Biochemist: Which surface of the target does this binder cover? The target is a bacterial histidine phosphatase family protein, and the binder is an 80-residue helical minibinder.

Target sequence: MLELLVMRHAKSDWDAGTDDHERPLAERGVKAARKVGRFLARAEMVPELVICSTAVRARTTIEFAAEAGDWHCPVEHTRAFYGADPAAVLAEIASRPAPPRLMVVGHEPTWSELVSLLVGGGAVRMATAAVACLELPADDWSAIEPGAGQLVWLVTPKLLQAASA

Starting binder: SHHARMEVENMIEELFKLLEKLERKGKKVTQEQREDFYAMAEHTTEKIEDYEEKGKITAKEEANFLERVFELVRYFFKNV

Computed backbone of the complex, before any changes:
Amino acid sequence: MLELLVMRHAKSDWDAGTDDHERPLAERGVKAARKVGRFLARAEMVPELVICSTAVRARTTIEFAAEAGDWHCPVEHTRAFYGADPAAVLAEIASRPAPPRLMVVGHEPTWSELVSLLVGGGAVRMATAAVACLELPADDWSAIEPGAGQLVWLVTPKLLQAASA
Amino acid sequence: SHHARMEVENMIEELFKLLEKLERKGKKVTQEQREDFYAMAEHTTEKIEDYEEKGKITAKEEANFLERVFELVRYFFKNV
Repeated sequence: MLELLVMRHAKSDWDAGTDDHERPLAERGVKAARKVGRFLARAEMVPELVICSTAVRARTTIEFAAEAGDWHCPVEHTRAFYGADPAAVLAEIASRPAPPRLMVVGHEPTWSELVSLLVGGGAVRMATAAVACLELPADDWSAIEPGAGQLVWLVTPKLLQAASA
Repeated sequence: SHHARMEVENMIEELFKLLEKLERKGKKVTQEQREDFYAMAEHTTEKIEDYEEKGKITAKEEANFLERVFELVRYFFKNV
């Protein structure tokens, strides 16, 4: 049984005037990334490895989450997640050994589509900084079969904010 | 309304399905073109989210959004 944490990068700043790949997080996105990072630590759901898009907004999402949650797992970056369809994402995951709890950080619309594909369909709304936890019935990442997974939970920063009241 | 969001999201999904089909049939899209198309689709999605969060939008904001949607479609057919 493998656990895949599917995380959409946090809210970015469209007014920064940079190339898209370099576009930074908005201030509220930094706060949301920290909130999710602390939540995963408290829930004992910190990934054993993160594979993250090279886009600045994705890299900084995970940097702030890991800092806030005091995560110690390695983080690997790949341009293969930038402009990728779900099949390309799965191929990138399968191209390397990875531990049983893996997080992938990337972009819409692909990240919602990846969740839907892995669990057998349905419309999935991934808010910025949302994390979906999927259980996949496979022994290694190269053996994953789309449609065989289960969505165990999906959390958003808005839900976490409401719960902390 | 939620209808408008679903219509744009469905259109985006159909463009991605068409891209996949064309690539399987041998259409060659550069990595840069692919990245640009994905970035434009992401921008459109985030604008929808911003407008839903705001609740009401001005006529100028609506026109800017429609222009973004047309740019996405135009980019696809010019480059893909």

Structural biologist: It covers a surface made mostly of loops and rich in basic side chains. The binder's second helix presents a row of acids to it: E35 to target R79, E42 to R57, E46 and E49 to R8, D50 to K11, and E53 to R28. Binder Y38 lies against target G83 and A84, and binder H43 against target W14. All structures and outcomes here are computed estimates, with nothing measured.

Biochemist: How does predicted affinity change with H43R?

Structural biologist: Predicted affinity holds about steady. The arginine gives up the histidine's contact with target W14 and finds no lasting partner. Binder K47 and D50 take up contacts with that tryptophan, which may compensate. The starting design remains the parent, the running best against which each mutant is compared.

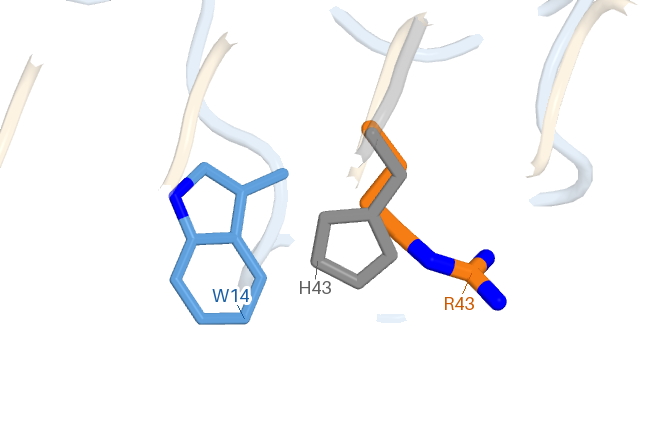
H43R beside target W14, with the old side chain gray, the new one orange and target residues blue. Throughout, dashed lines are the polar contacts of just the one model drawn; some don't hold up in repeat predictions, and the text doesn't count them.

Biochemist: Can you tell me how binding shifts, if at all, with Y38W?

Structural biologist: Predicted binding shifts downward. The tyrosine rests on target G83 and A84 and hydrogen bonds to the backbone of D85. Tryptophan covers that loop and reaches target P109, but the hydrogen bond disappears, as do contacts from binder F16 and R34. The larger ring may fit this site less well, and the tyrosine stays.

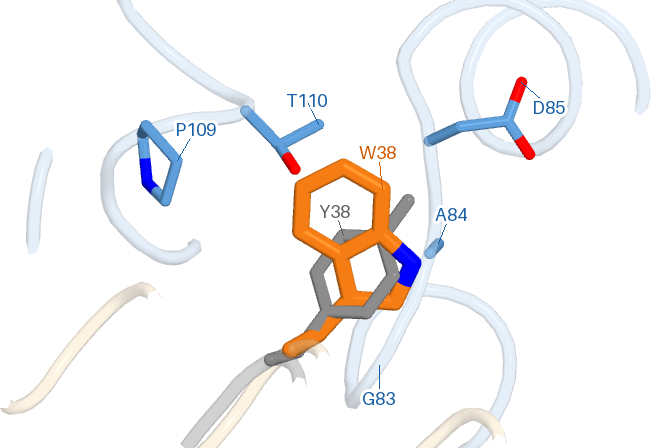
Y38W with target G83, A84, D85, P109 and T110.

Biochemist: Is the E42Q mutant going to bind the target worse?

Structural biologist: Yes, it is predicted to be far worse. Binder E42, midway along the second helix, forms a salt bridge with target R57, hydrogen bonds to H9 and touches H107. Glutamine retains only the H9 bond. Since the two side chains are nearly the same size, the negative charge probably matters here, despite the nearby target acid D20.

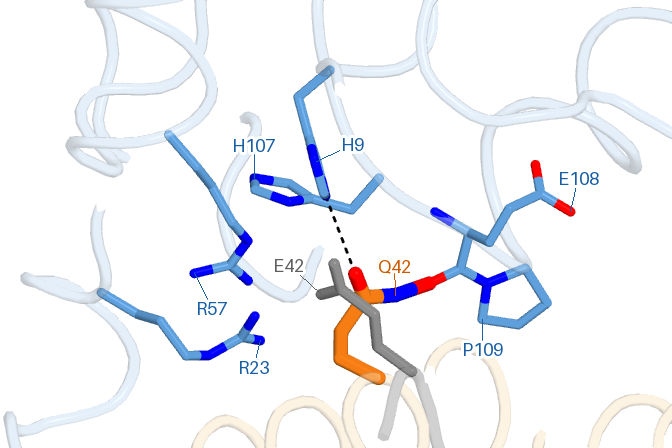
E42Q among target H9, R23, R57, H107, E108 and P109.

Biochemist: Describe the change in predicted affinity from F16V+Q33D.

Structural biologist: Predicted affinity rises, and this mutant becomes the parent. In the first helix, valine gives up the phenylalanine's contact with target P109, while position 33, in the second, has no steady partner before or after. The binder resettles, bringing its A41 onto target P109 and its Y38 against D85 and P86. Binder R5 also leaves the like-charged target R125. The new seating may explain the gain, but neither substitution can be credited alone.

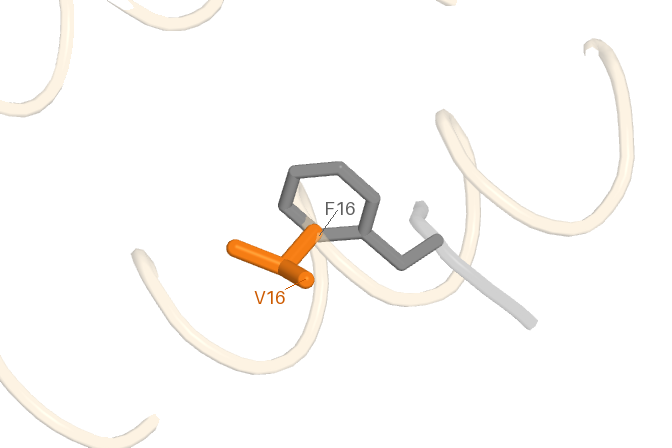
F16V, with the old binder laid onto the new pose and no target residue near enough to draw.

Biochemist: Which way, if any, does binding move with E49A+R74K?

Structural biologist: It moves sharply downward in the prediction. Alanine removes the salt bridge from binder E49 to target R8. In the third helix, lysine at 74 touches target E113 just as arginine does. Binder E42 also loses its hold on target H107. The missing bridge is a plausible cause, although the two substitutions are not separated, and neither is kept.

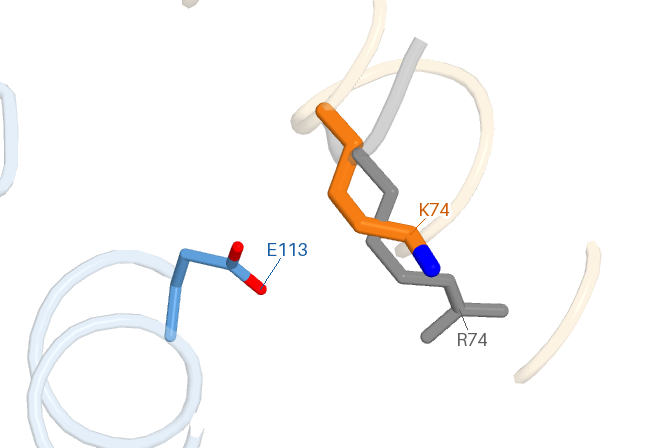
R74K next to target E113.

Biochemist: Should we expect K47F to bind worse?

Structural biologist: Yes, modelled binding is far worse. In this parent, K47 on the second helix lies against target W14. Phenylalanine might seem a natural partner for tryptophan, yet it makes no stable target contact. The binder changes position, and its E46 loses a hydrogen bond to target H9.

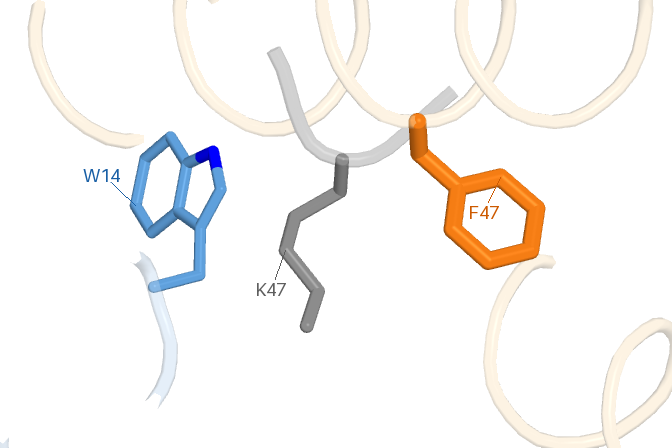
K47F near target W14.

Biochemist: What happens to predicted affinity with K47I?

Structural biologist: Predicted affinity falls, though less severely. Isoleucine also loses target W14, and the binder moves again, returning its R5 to the vicinity of target R125 and taking its Y38 off D85 and P86. Both hydrophobic replacements disturb the pose, which suggests that the long, flexible lysine helps seat this helix. The parent keeps it.

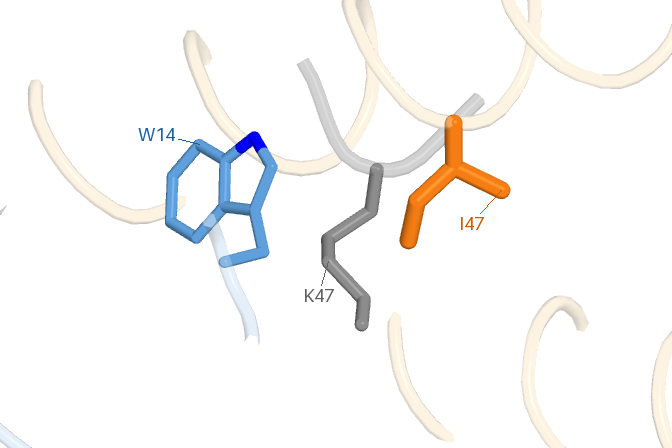
K47I near target W14.

Biochemist: How does binding shift, if at all, with A41R?

Structural biologist: Computed binding shifts far downward. The small alanine on the second helix sits against target P109. Arginine keeps that contact and adds a salt bridge to target E108, but it also brings positive charge close to target R8. The pose changes, and binder E42 loses target H107. Crowding and repulsion probably outweigh the new bridge.

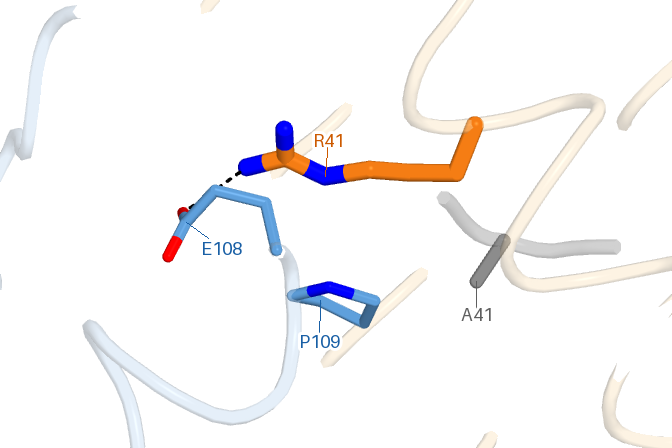
A41R with target E108 and P109.

Biochemist: Is E46R going to bind worse?

Structural biologist: Yes, far worse by prediction. In the parent, E46 bridges to target R23 and R57, hydrogen bonds to H9 and S12, and leans on W14. The mutant cannot be placed reliably on the target, so its contacts are unknown. A positive side chain among those arginines would presumably turn attraction into repulsion.

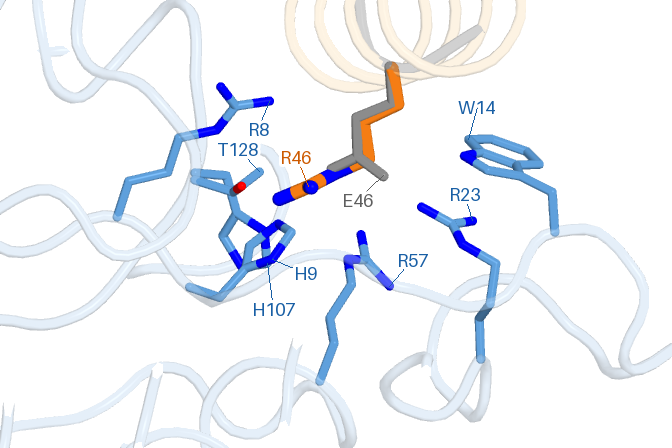
E46R laid onto the parent's pose, with target R8, H9, W14, R23, R57, H107 and T128.

Biochemist: Describe what F77A does to predicted affinity.

Structural biologist: Predicted affinity rises, and F77A joins the parent. The phenylalanine, in the third helix, touches target P86, A87 and L117, whereas alanine touches only D85. Meanwhile binder E35 meets target Y82, and binder E46 trades its bond to H9 for a bridge to R8 and a bond to W14. Removing the bulky ring may let the second helix settle more favorably.

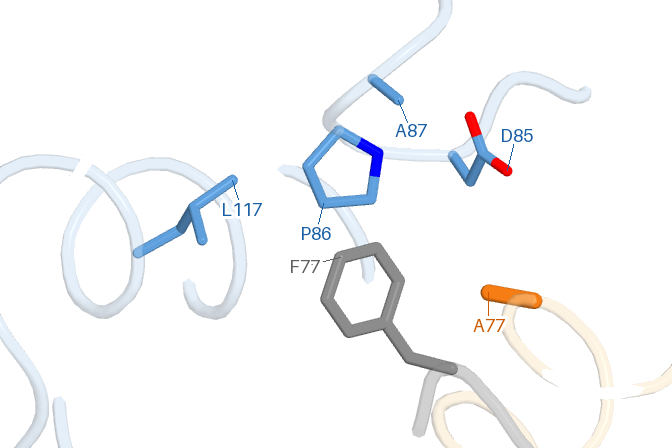
F77A with target D85, P86, A87 and L117.

Biochemist: Does binding shift with E53K?

Structural biologist: It doesn't shift appreciably in the prediction, so the parent is unchanged. Lysine, far along the second helix, loses the salt bridge to target R28 and has no steady partner. Binder E46 gains a bridge to target K11. Either that compensates, or the R28 pairing contributes little.

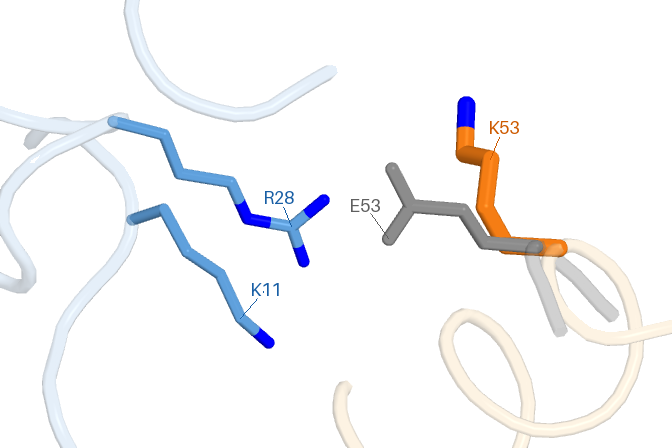
E53K with target K11 and R28.

Biochemist: Will the Y38F+E62F mutant bind worse?

Structural biologist: No, it is expected to bind about equally, and it is not carried forward. Phenylalanine at 38 covers target G83, A84 and D85 as tyrosine does, suggesting that the hydroxyl is dispensable in this parent. At 62, in the third helix, a salt bridge to target R125 gives way to ring contact with the same arginine. Opposing effects of the two substitutions could also be cancelling.

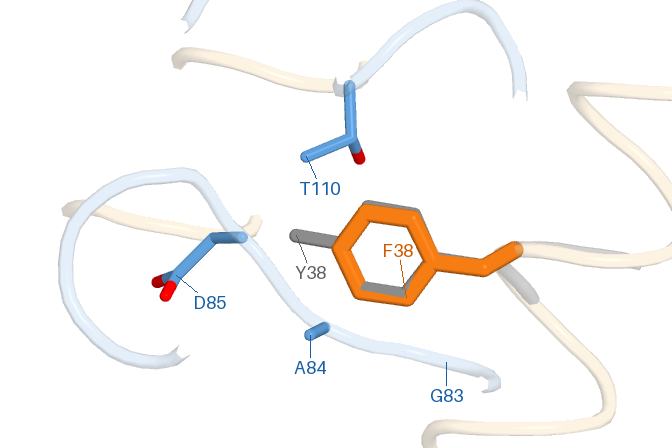
Y38F with target G83, A84, D85 and T110.

Biochemist: How does predicted affinity respond to H43V+D50E?

Structural biologist: Predicted affinity falls. Valine still touches target W14, and the longer acid at 50 turns a glancing contact with target K11 into a salt bridge. However, binder E35 loses target R79 and Y82, and binder E46 loses its hydrogen bond to W14. Those losses may outweigh the gains, but I can't assign them to either substitution.

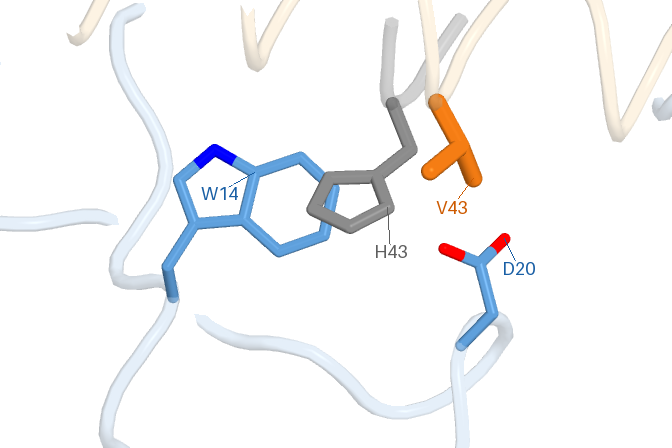
H43V with target W14 and D20.

Biochemist: Is there any shift with H43R alone on the present parent?

Structural biologist: Predicted binding stays about where it is. This time the arginine lies against target W14, as the histidine does, while binder E46 loses its bridge to target R8. The position seems to accept either side chain, and the parent keeps histidine.

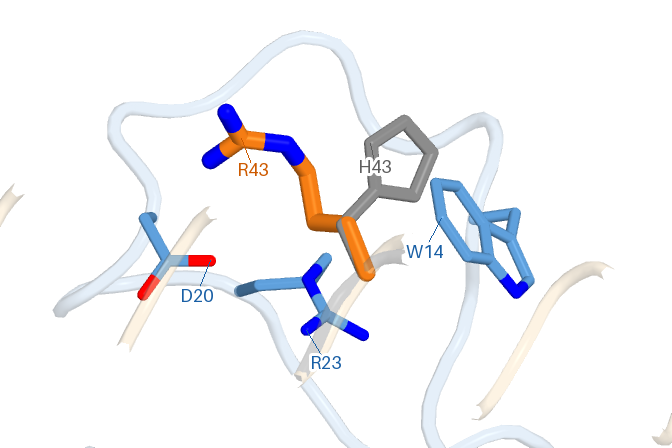
H43R with target W14, D20 and R23.

Biochemist: And is E42D+H43R going to bind worse?

Structural biologist: Yes, predicted binding is worse. Aspartate keeps target R57 and H107 but loses the hydrogen bond to H9, while the arginine touches target W14 and D20. Binder E35 also loses its bridge to target R79. Because H43R alone is about neutral on this parent, the shorter acid is the likelier cause, so reach appears to matter at 42 as well as charge.

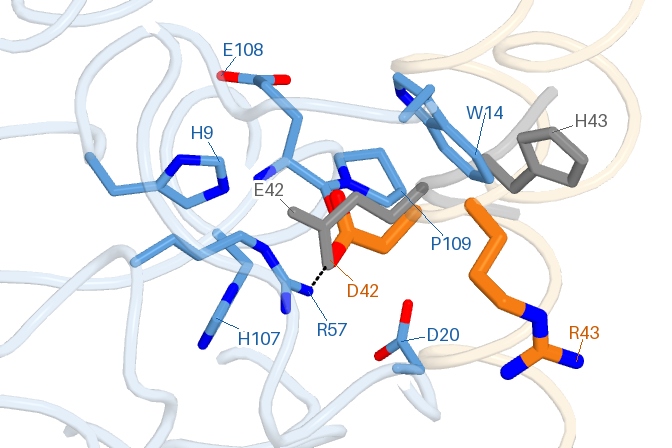
E42D+H43R with target H9, W14, D20, R57, H107, E108 and P109.

Biochemist: Describe the effect of E23D on predicted affinity.

Structural biologist: Predicted affinity holds steady. Neither acid at this position in the first helix makes a persistent target contact, so shortening the side chain probably has little to disturb. The parent stays as it is.

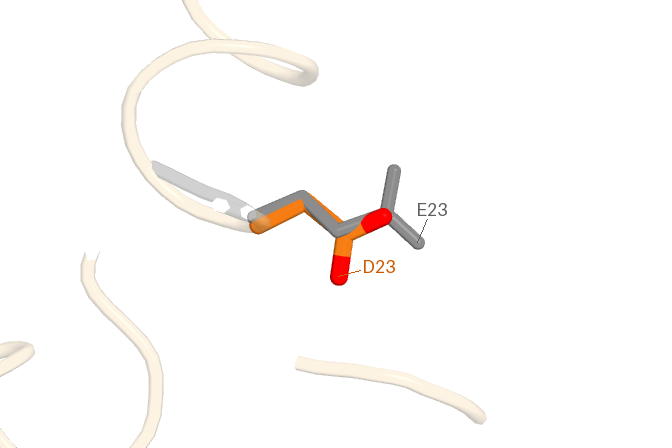
E23D, with no target residue close enough to draw.

Biochemist: Could you tell me how binding shifts, if at all, with E53W?

Structural biologist: Modelled binding shifts downward. Tryptophan rests against target R28 in place of the salt bridge. Lysine loses that bridge too without a clear penalty, so the bulky ring is a better suspect. Its effect may travel along the helix, since binder E35 and E46 lose their bridges to target R79 and R8.

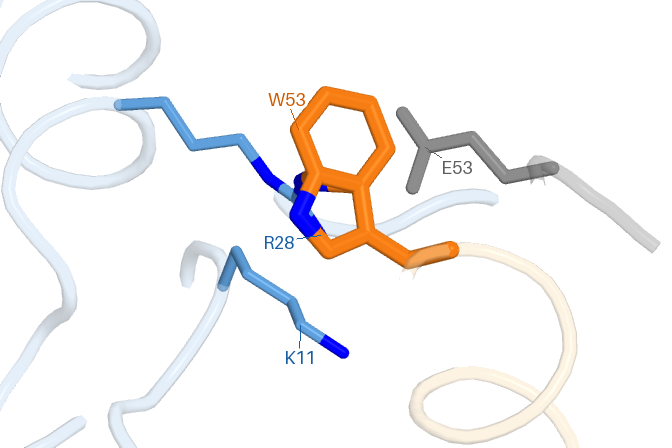
E53W with target K11 and R28.

Biochemist: Is the T45I mutant going to bind worse?

Structural biologist: No, it is predicted to bind better, and it becomes the parent. The threonine, in the second helix, only grazes target R8, E108 and P109. Isoleucine settles against P109, and binder Y38 reaches that proline too. A larger nonpolar side chain plausibly suits the proline ring better than a hydroxyl does. Elsewhere, binder E67 replaces E62 as the salt bridge partner of target R125.

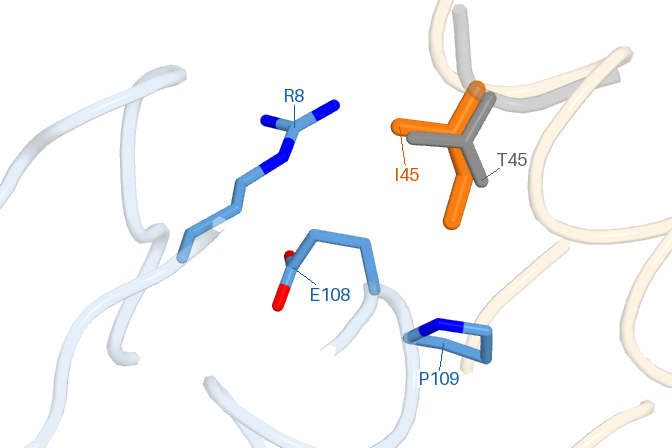
T45I with target R8, E108 and P109.

Biochemist: Which design comes out best overall?

Structural biologist: The one carrying F16V+Q33D+T45I+F77A. Its predicted binding is far better than that of the starting design, and its interface is modelled with confidence.

Final binder: SHHARMEVENMIEELVKLLEKLERKGKKVTQEDREDFYAMAEHTIEKIEDYEEKGKITAKEEANFLERVFELVRYFAKNV

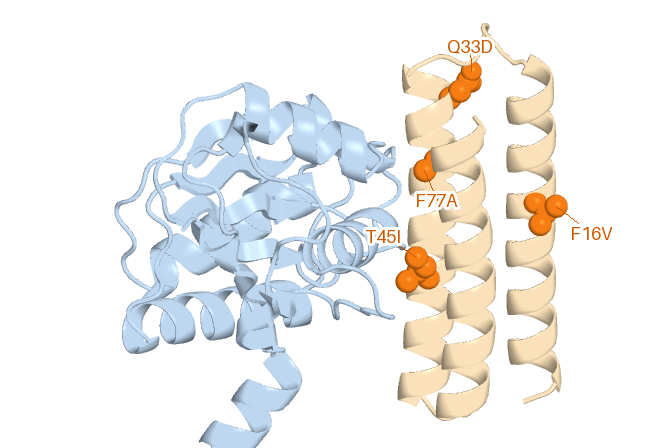
The whole final complex, with the target pale blue, the binder pale orange and side chains that differ from the start as orange spheres.

Biochemist: So what does this target want from a binder?

Structural biologist: The predictions favor an acidic helix laid across its basic surface. Glutamate at binder 42, facing target H9, R57 and H107, and at 46, facing R8, S12 and W14, has the clearest support. Binder E49 probably matters too, though that evidence comes from a double mutant. Lysine is preferred at 47 over either hydrophobic replacement.

Beside those charges, the predictions favor closely fitted nonpolar contacts: a ring the size of tyrosine at binder 38 over target G83 to D85, with alanine at 41 and isoleucine at 45 against target P109. The binder's third helix adds F70 and V73 on that proline and R74 on target E113, and it does better with alanine than phenylalanine at 77.

Binder positions 23, 43 and 53 tolerate some change. The predictions argue against neutralizing or shortening E42, reversing the charge of E46, placing arginine at 41, or putting tryptophan at 38 or 53, even when the new side chain makes contacts of its own.